# An antibody Fv against an anti-sigma factor antagonist

The target, an anti-sigma factor antagonist from Mycolicibacterium: MVVLTATGVIDSTTAPALYGAAAVAVKKDPEGFVFDFTTVELLTSAGIQVLITTMRMLGPDVGFAVAADGPATSRQLETTGVTEHIGLHPTLERALDAVTGRSAQS

The starting Fv, heavy and light variable domains: VH: EVQLVESGGGLVQPGGSLRLSCAASGFTFSDYWMHWVRQAPGKGLEWVAATILEVDKTTYADSVKGRFTISADTSKNTAYLQMNSLRAEDTAVYYCARELSPFSGYFGYWGQGTLVTVSS VL: DIQMTQSPSSLSASVGDRVTITCRASQSVSFFLAWYQQKPGKAPKLLIYSASKLQSGVPSRFSGSRSGTDFTLTISSLQPEDFATYYCQQNLRGYTFGQGTKVEIK

Co-folded model of the target and the binder:
């Protein structure tokens, strides 16, 4: 299980570092992966690109979710339509429950 | 300048094997998803396979899974597509492609293509 | 599996015409859509990325737009060099091309 926590603004200048951390974590072949964006102030298209690229790298058999609950984060994910493909949860606890419960039941 | 040059295409019998090469230059090879995309004569584009060396991941279209293997050699800046158990429907021009920017998923750079013909 | 359906499959047009090509995704693909141009015997060329952003070196007569799962490529005034086949491609989940639209001289 991997949890990557980010804070502040995820934009074109900060997204490369988030991607680098995600790539390192993917190489460990985790059973599940959660981005914790509950303390992120702004999620831009660059940050959404990191989410989608990470999901592609993990593949369909690895549980993947995002924790976010704000107008500049969770709403951005909802309005772009990516939540049709990515589990979005208001808290880290719920995101972890979804990823670990899915892994345990499947 | 980004350059991609495919080679290794040719005529092969059904059930045979062929290895394609994509020689790359002008960028840090391991940082990008490298893709193979094919086009049967008179038909549209079909994505085949991709690899990203930074995280040692590969992915394949269902139509080639178990028969094709994508790999790469960073010392030569070259990606490979090993094609086994070839079928007539694998006849196509094979392009290698690099993404526009890391992890974008848009094919900004393409090679010239190499023709693979699978025929008795 | 996300399928991309282009229409029309072919069209005939004259130099100076406004040309519109559509692409429909079977599921939401957000902004993760590209348009490519391909001339006979040549590799495809990226025209539009992120649904509406013009790739460097592409003439401004090309534009892309999105309405939900419907995407449109528009050529405002067709030029002789624009007679080609056009493909849309989604990359949110996998990499799926539309079937292509051939633009022919009338």
């Amino acid at each position: 299980m991997v949890v990557l926590t980010a804070t502040g603004v995820i934009d074109s200048t900060t997204a490369p570092a988030l991607y680098g951390a995600a790539a390192v974590a993917v190489k460990k072949d985790p059973e599940g992966f959660v981005f914790d964006f509950t303390t992120v102030e702004l999620l831009t298209s660059a940050g959404i690109q990191v989410l989608i690229t990470t999901m592609r790298m993990l593949g369909p058999d690895v549980g993947f979710a995002v924790a976010a609950d704000g107008p500049a984060t969770s709403r951005q994910l909802e309005t772009t339509g990516v939540t049709e493909h990515i589990g979005l949860h208001p808290t880290l606890e719920r995101a972890l429950d979804a990823v670990t419960g899915r892994s345990a039941q499947s | 300048e980004v350059q991609l040059v495919e080679s290794g295409g040719g005529l092969v019998q059904p059930g045979g094997s062929l290895r394609l090469s994509c020689a790359a230059s002008g960028f840090t090879f391991s940082d990008y998803w490298m893709h193979w995309v094919r086009q049967a004569p008179g038909k549209g584009l079909e994505w085949v396979a991709a690899t990203i060396l930074e995280v040692d991941k590969t992915t394949y279209a269902d139509s080639v899974k178990g028969r094709f293997t994508i790999s790469a050699d960073t010392s030569k800046n070259t990606a490979y597509l090993q094609m086994n158990s070839l079928r007539a429907e694998d006849t196509a021009v094979y392009y290698c492609a690099r993404e526009l920017s890391p992890f974008s998923g848009y094919f900004g750079y393409w090679g010239q293509g190499t023709l693979v013909t699978v025929s008795s | 599996d996300i399928q991309m359906t282009q229409s029309p499959s072919s069209l005939s047009a004259s130099v100076g015409d406004r040309v519109t090509i559509t692409c429909r995704a079977s599921q939401s693909v957000s902004f993760f859509l590209a348009w490519y141009q391909q001339k006979p015997g040549k590799a495809p060329k990226l025209l539009i990325y992120s649904a509406s952003k013009l790739q460097s070196g592409v003439p401004s007569r090309f534009s892309g737009s999105r309405s939900g799962t419907d995407f449109t490529l528009t050529i405002s005034s067709l030029q002789p060099e624009d007679f080609a086949t056009y493909y849309c491609q989604q990359n949110l989940r996998g990499y799926t091309f539309g079937q292509g639209t051939k633009v022919e001289i009338k």

The site is mostly helical. Target A15 to K27 and the nearby loop residue D29 lie on the side facing the heavy chain, while target T80 to H85 face the light chain. Target S45 to M57, largely hydrophobic but including Q49 and R56, meet both chains.

Structures and binding changes alike are computed predictions, not measurements. Residues are numbered sequentially along each chain, without an antibody numbering scheme. Each variant is built from the best design so far, called the reference, and compared with it.

## CDR-L1 and its target helices

If I introduce light S28Y, does predicted binding go down? Yes, it drops sharply, and the reference stays as it is. Light S28 rests against target E84 and makes backbone hydrogen bonds to target E84 and H85. With tyrosine, the Fv can no longer be placed reliably on the target. A plausible reading is that a large ring does not fit where the loop runs so close to the helix.

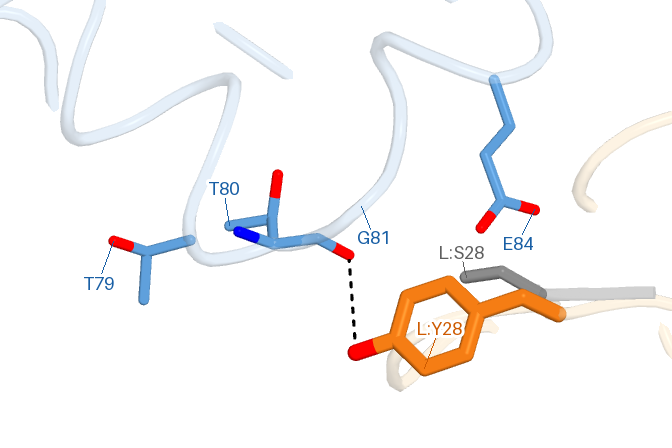
Light S28Y near target T80, G81 and E84, with the old side chain in gray, the new one in orange and target residues in blue. The close-ups each come from a single predicted structure, whose polar contacts are dashed; some don't hold up in repeat predictions, and the text doesn't count them.

Is the light S30A variant predicted to be a poorer binder than the reference? No, it is predicted to be better, and it becomes the reference. Light S30 sits against target T80 and hydrogen-bonds to its backbone. Alanine gives up the bond but keeps the contact. A hydroxyl must shed water to enter an interface, so this bond may not repay its cost, leaving a methyl group the better fit.

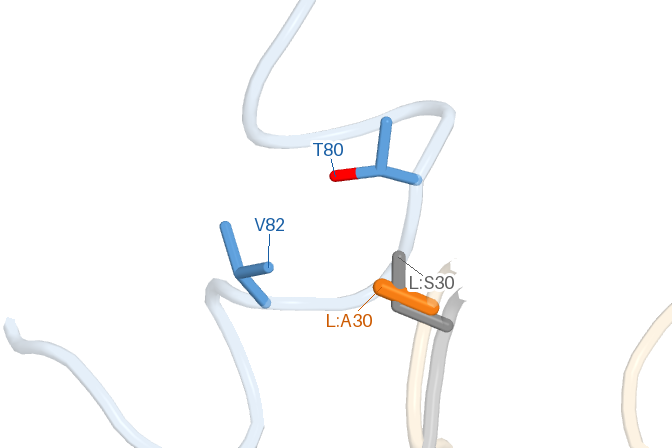
Light S30A beside target T80 and V82.

Should I expect light F32Y with light R93A to boost binding? No, expect a steep decline, so neither mutation is kept. Light F32 lies on target I48, Q49 and I52, and light R93, in CDR-L3, leans on target M55. The variant has no dependable modelled position. Tyrosine may push a hydroxyl into a mostly nonpolar patch, while alanine removes the long side chain that reaches target M55. Either could be responsible.

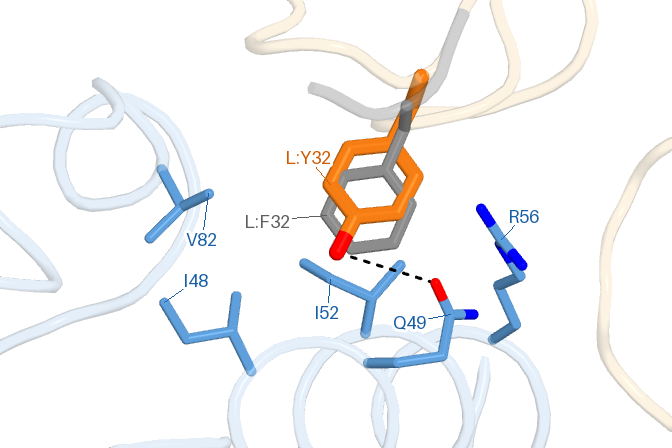
Light F32Y with target I48, Q49, I52, R56 and V82.

Does the variant with light F32W and light Y95S represent an improvement in predicted binding? No, a large regression, and it is set aside. Tryptophan enlarges the ring over target I48, Q49 and I52, and serine replaces a CDR-L3 tyrosine that only grazes target R56. Again the arrangement of the complex becomes uncertain. Crowding at light 32 would explain both this result and the previous one, though light Y95 might also support its own loop.

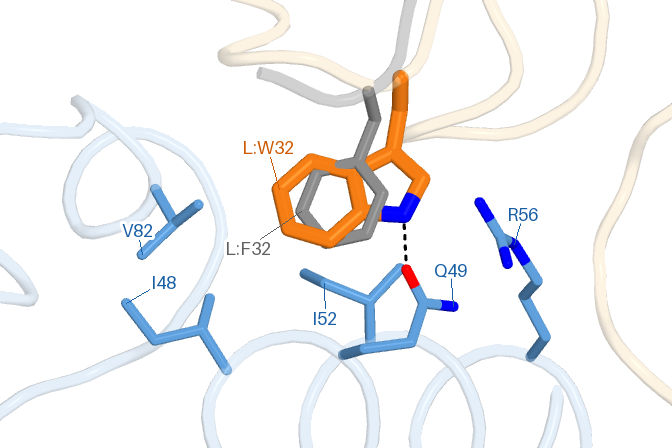
Light F32W with target I48, Q49, I52, R56 and V82.

## CDR-L3 around target I52, R56 and H85

So if I introduce light Y95F, does predicted binding go down? No, it holds steady, and the reference keeps its tyrosine. Either ring just brushes target R56, and a hydrogen bond appears between light R93 and target H85 without a net benefit. The hydroxyl seems dispensable. Whether the ring matters remains open, since phenylalanine retains it.

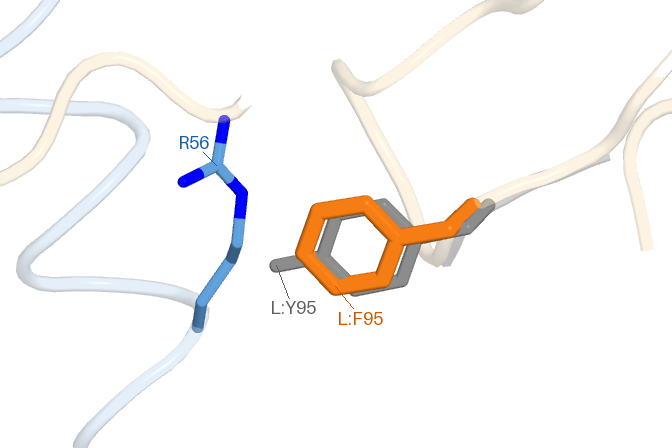
Light Y95F next to target R56.

Is the light L92H variant expected to be a poorer binder than the reference? Yes, a far poorer one, and it is dropped. Light L92 nestles against target I52 and H85, whereas the histidine variant yields no trustworthy complex. A flat, polar imidazole is probably a poor substitute for an aliphatic side chain beside the target's isoleucine.

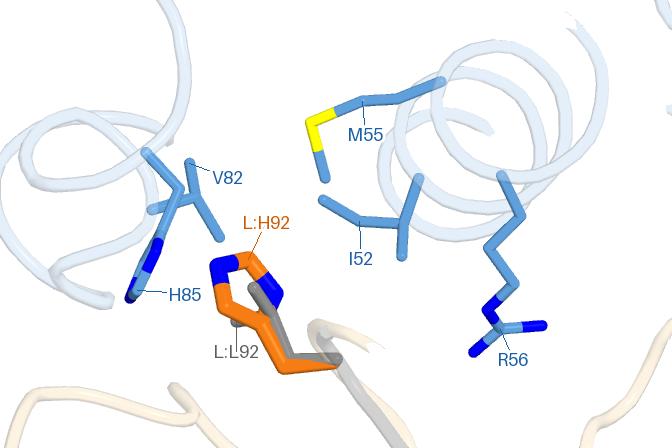
Light L92H, laid onto the earlier design's pose, with target I52, M55, R56, V82 and H85.

Should I expect light L92I to boost binding? Yes, a boost is likely, and this variant becomes the reference. Isoleucine touches target I52 and H85 just as leucine does, and light N91 even loses a hydrogen bond to target R56, so the contacts do not explain the gain. Isoleucine keeps the same size and nonpolar character but branches nearer the backbone, which may suit the shape of this spot.

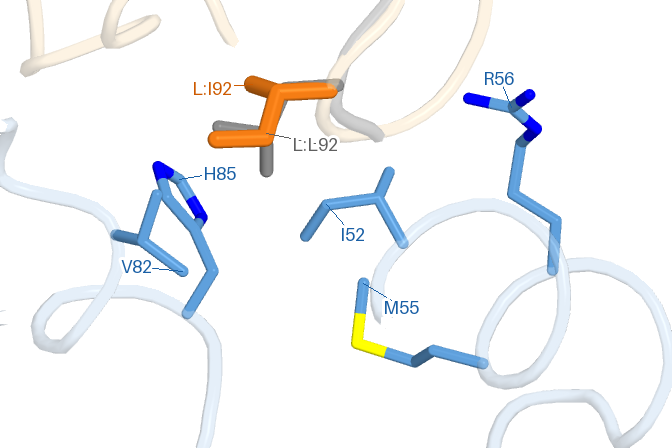
Light L92I among target I52, M55, R56, V82 and H85.

## CDR-H2 and the light-chain loops

Does combining heavy V55I with light F32Y represent an improvement in predicted binding? No, a severe regression, and both mutations are discarded. Heavy V55, in CDR-H2, covers target A23, V26, K27 and M57, but isoleucine reaches only K27 and M57. Tyrosine at light 32 keeps target I52 and loses I48 and Q49. Nearby, light F31 comes away from target S45 and I48, and the framework residue light R66 loses its hydrogen bond to the target T80 backbone.

This looks like a displaced CDR-L1. Every variant that enlarges light 32 has fared badly, which makes that position the leading suspect, but each has also carried another mutation.

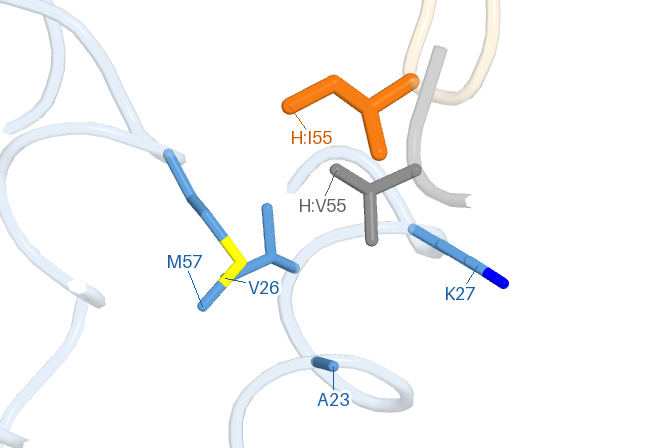
Heavy V55I with target A23, V26, K27 and M57.

If I introduce light F32P, does predicted binding go down? No, it stays level, and the reference is unchanged. Proline holds on to target I52 but lets go of I48 and Q49. Contacts shift elsewhere too: heavy F103 reaches target A15, light A30 reaches target V82, and light R93 settles against target H85. Meanwhile heavy V55 leaves target V26 and K27, and light S28 loses its backbone bond to target E84. The interface apparently adjusts to a smaller nonpolar residue at light 32 without needing an aromatic ring there.

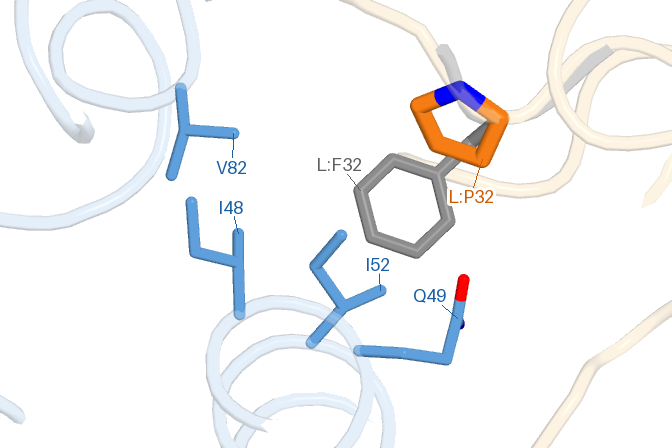
Light F32P with target I48, Q49, I52 and V82.

Is the variant with heavy V55A and light N91D predicted to be a poorer binder than the reference? No, it comes out about equal, and it is not carried forward. Alanine retains only target M57 from the valine's patch. Aspartate at light 91 keeps the backbone hydrogen bond to target R56, presses against that arginine and forms a salt bridge with it.

Around target Q49, light F31 gains a contact and light S50 a hydrogen bond, while heavy F103 loses its backbone bond there and picks up target A15. The charge pair may offset the lost hydrophobic contact, or both mutations may matter little.

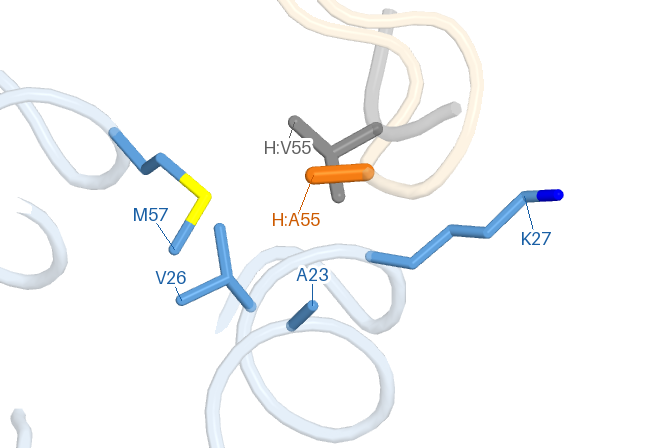
Heavy V55A with target A23, V26, K27 and M57.

Should I expect heavy E54L with light S28N to boost binding? Yes, a gain is predicted, and both mutations enter the reference. Heavy E54 only skims target Y19, A23 and K27, whereas leucine sits firmly against Y19 and A23. An aromatic ring and a methyl group should welcome a nonpolar neighbor more than a carboxylate.

Light N28 stays against target G81 and E84 and keeps the backbone bond to target H85, but lacks the serine's hydrogen bonds to target G81 and E84. Elsewhere, light N91 regains its hydrogen bond to target R56, and heavy F103 trades its backbone bond to target Q49 for contact with target A15. This variant alone cannot assign credit to either mutation.

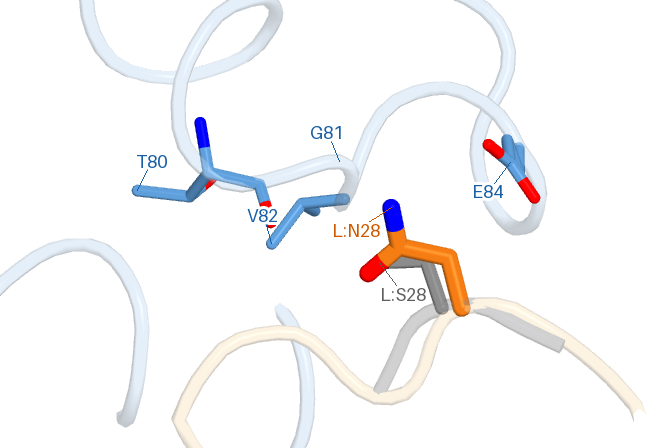
Light S28N near target T80, G81, V82 and E84.

Does the light F32I variant represent an improvement in predicted binding? No, it is neither better nor worse, so phenylalanine stays. Like proline, isoleucine keeps target I52 and gives up I48 and Q49. Light I92 slips off target V82, while hydrogen bonds form from heavy Y106 to target Q49 and from light Y95 to target R56. The results at light 32 fit a position that accepts smaller nonpolar residues but has little room beyond phenylalanine.

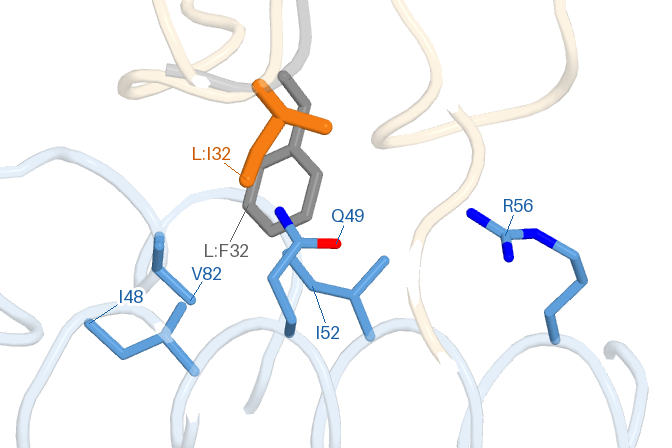
Light F32I with target I48, Q49, I52, R56 and V82.

## CDR-H3 and the light chain near target H85

So if I introduce heavy S104P and light I92A, does predicted binding go down? Yes, it falls steeply, and the reference stands. Heavy S104, in CDR-H3, is only marginally in contact with target T53 and R56, while light I92 fits against target I52, V82 and H85. The variant has no convincing modelled position. Alanine probably leaves that hydrophobic space unfilled, but proline could also distort the backbone beside heavy F103, and the effects cannot be separated.

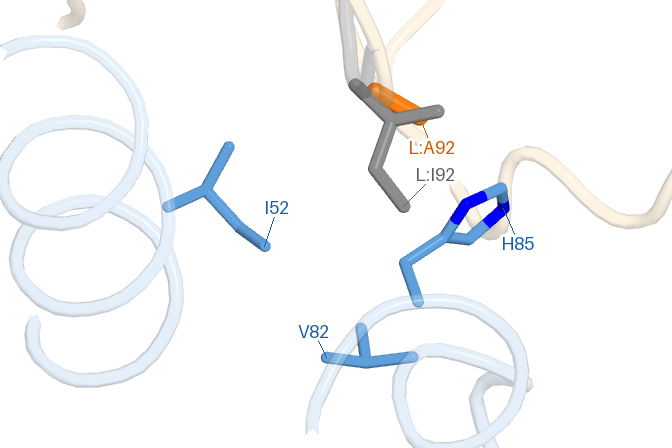
Light I92A, laid onto the earlier design's pose, with target I52, V82 and H85.

Is the light N28S variant predicted to be a poorer binder than the reference? No, an equivalent one, and asparagine remains. Serine restores the hydrogen bonds involving target G81 and E84 without a net gain, so either small polar residue seems to serve. Because this variant undoes light S28N while keeping heavy L54, it points to heavy E54L as the source of that pair's improvement.

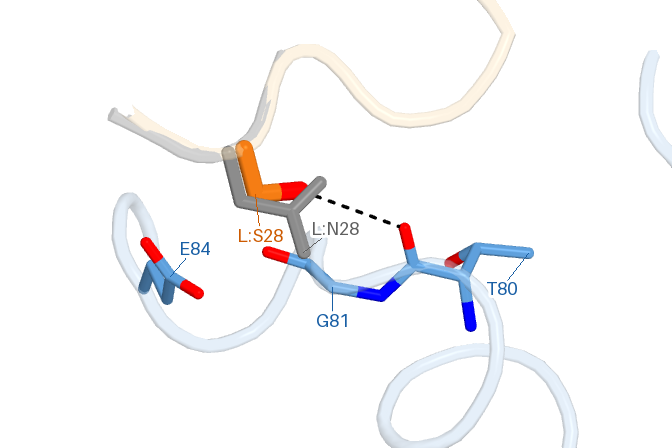
Light N28S near target T80, G81 and E84.

Should I expect heavy F103I to boost binding? No, expect essentially no change, and the mutation is not adopted. Heavy F103 spreads across target A15, P16, Y19, Q49, V50 and T53. Isoleucine keeps only the contact with target Y19 and the backbone hydrogen bond to target T53. Those may be the interactions that count, although the contacts do not show why so much else can go at no predicted cost.

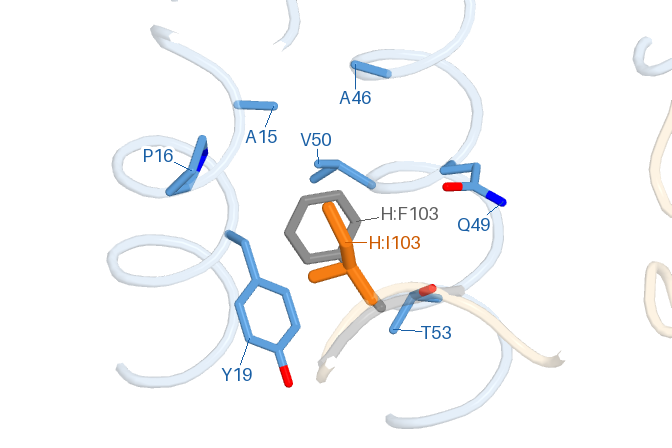
Heavy F103I with target A15, P16, Y19, Q49, V50 and T53.

## The whole interface

The best design carries heavy E54L with light S28N, S30A and L92I. It is predicted to bind far better than the starting Fv, with a confidently modelled interface.

Its sequences: VH: EVQLVESGGGLVQPGGSLRLSCAASGFTFSDYWMHWVRQAPGKGLEWVAATILLVDKTTYADSVKGRFTISADTSKNTAYLQMNSLRAEDTAVYYCARELSPFSGYFGYWGQGTLVTVSS VL: DIQMTQSPSSLSASVGDRVTITCRASQNVAFFLAWYQQKPGKAPKLLIYSASKLQSGVPSRFSGSRSGTDFTLTISSLQPEDFATYYCQQNIRGYTFGQGTKVEIK

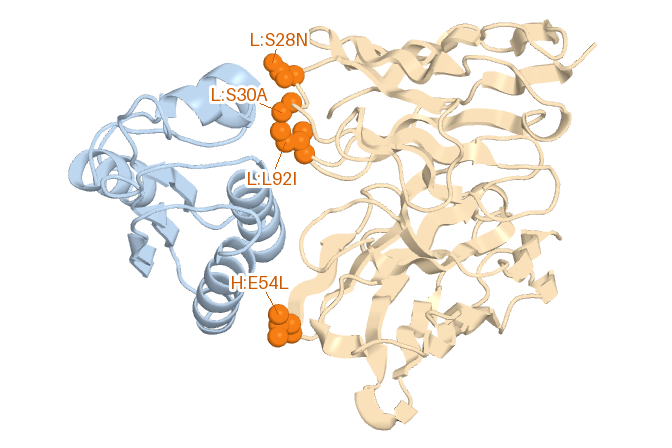
The final complex, with the target in pale blue, the binder in pale orange and the side chains that differ from the start as orange spheres.

For this target, the predictions favor nonpolar side chains of well-matched size. On the light chain, that means isoleucine ahead of leucine at 92, against target I52, V82 and H85, and alanine ahead of serine at 30, against target T80. Light 32 covers target I52 about equally well with phenylalanine, isoleucine or proline, and light 28 suits serine or asparagine, with its backbone bonded to target H85.

On the heavy chain, the predictions favor leucine over glutamate at 54, facing target Y19 and A23, and accept phenylalanine or isoleucine at 103. The modelled interface also includes heavy V55 on target A23, V26 and M57, the salt bridge from heavy K57 to target D29, light F31 along target S45 to Q49, and hydrogen bonds from light N91 to target R56. Adding polar bonds does not by itself improve predicted binding.

The clearest things to avoid are tyrosine at light 28 and histidine at light 92. Tyrosine or tryptophan at light 32, alanine at light 92 and proline at heavy 104 also look risky, though each is seen only alongside another mutation.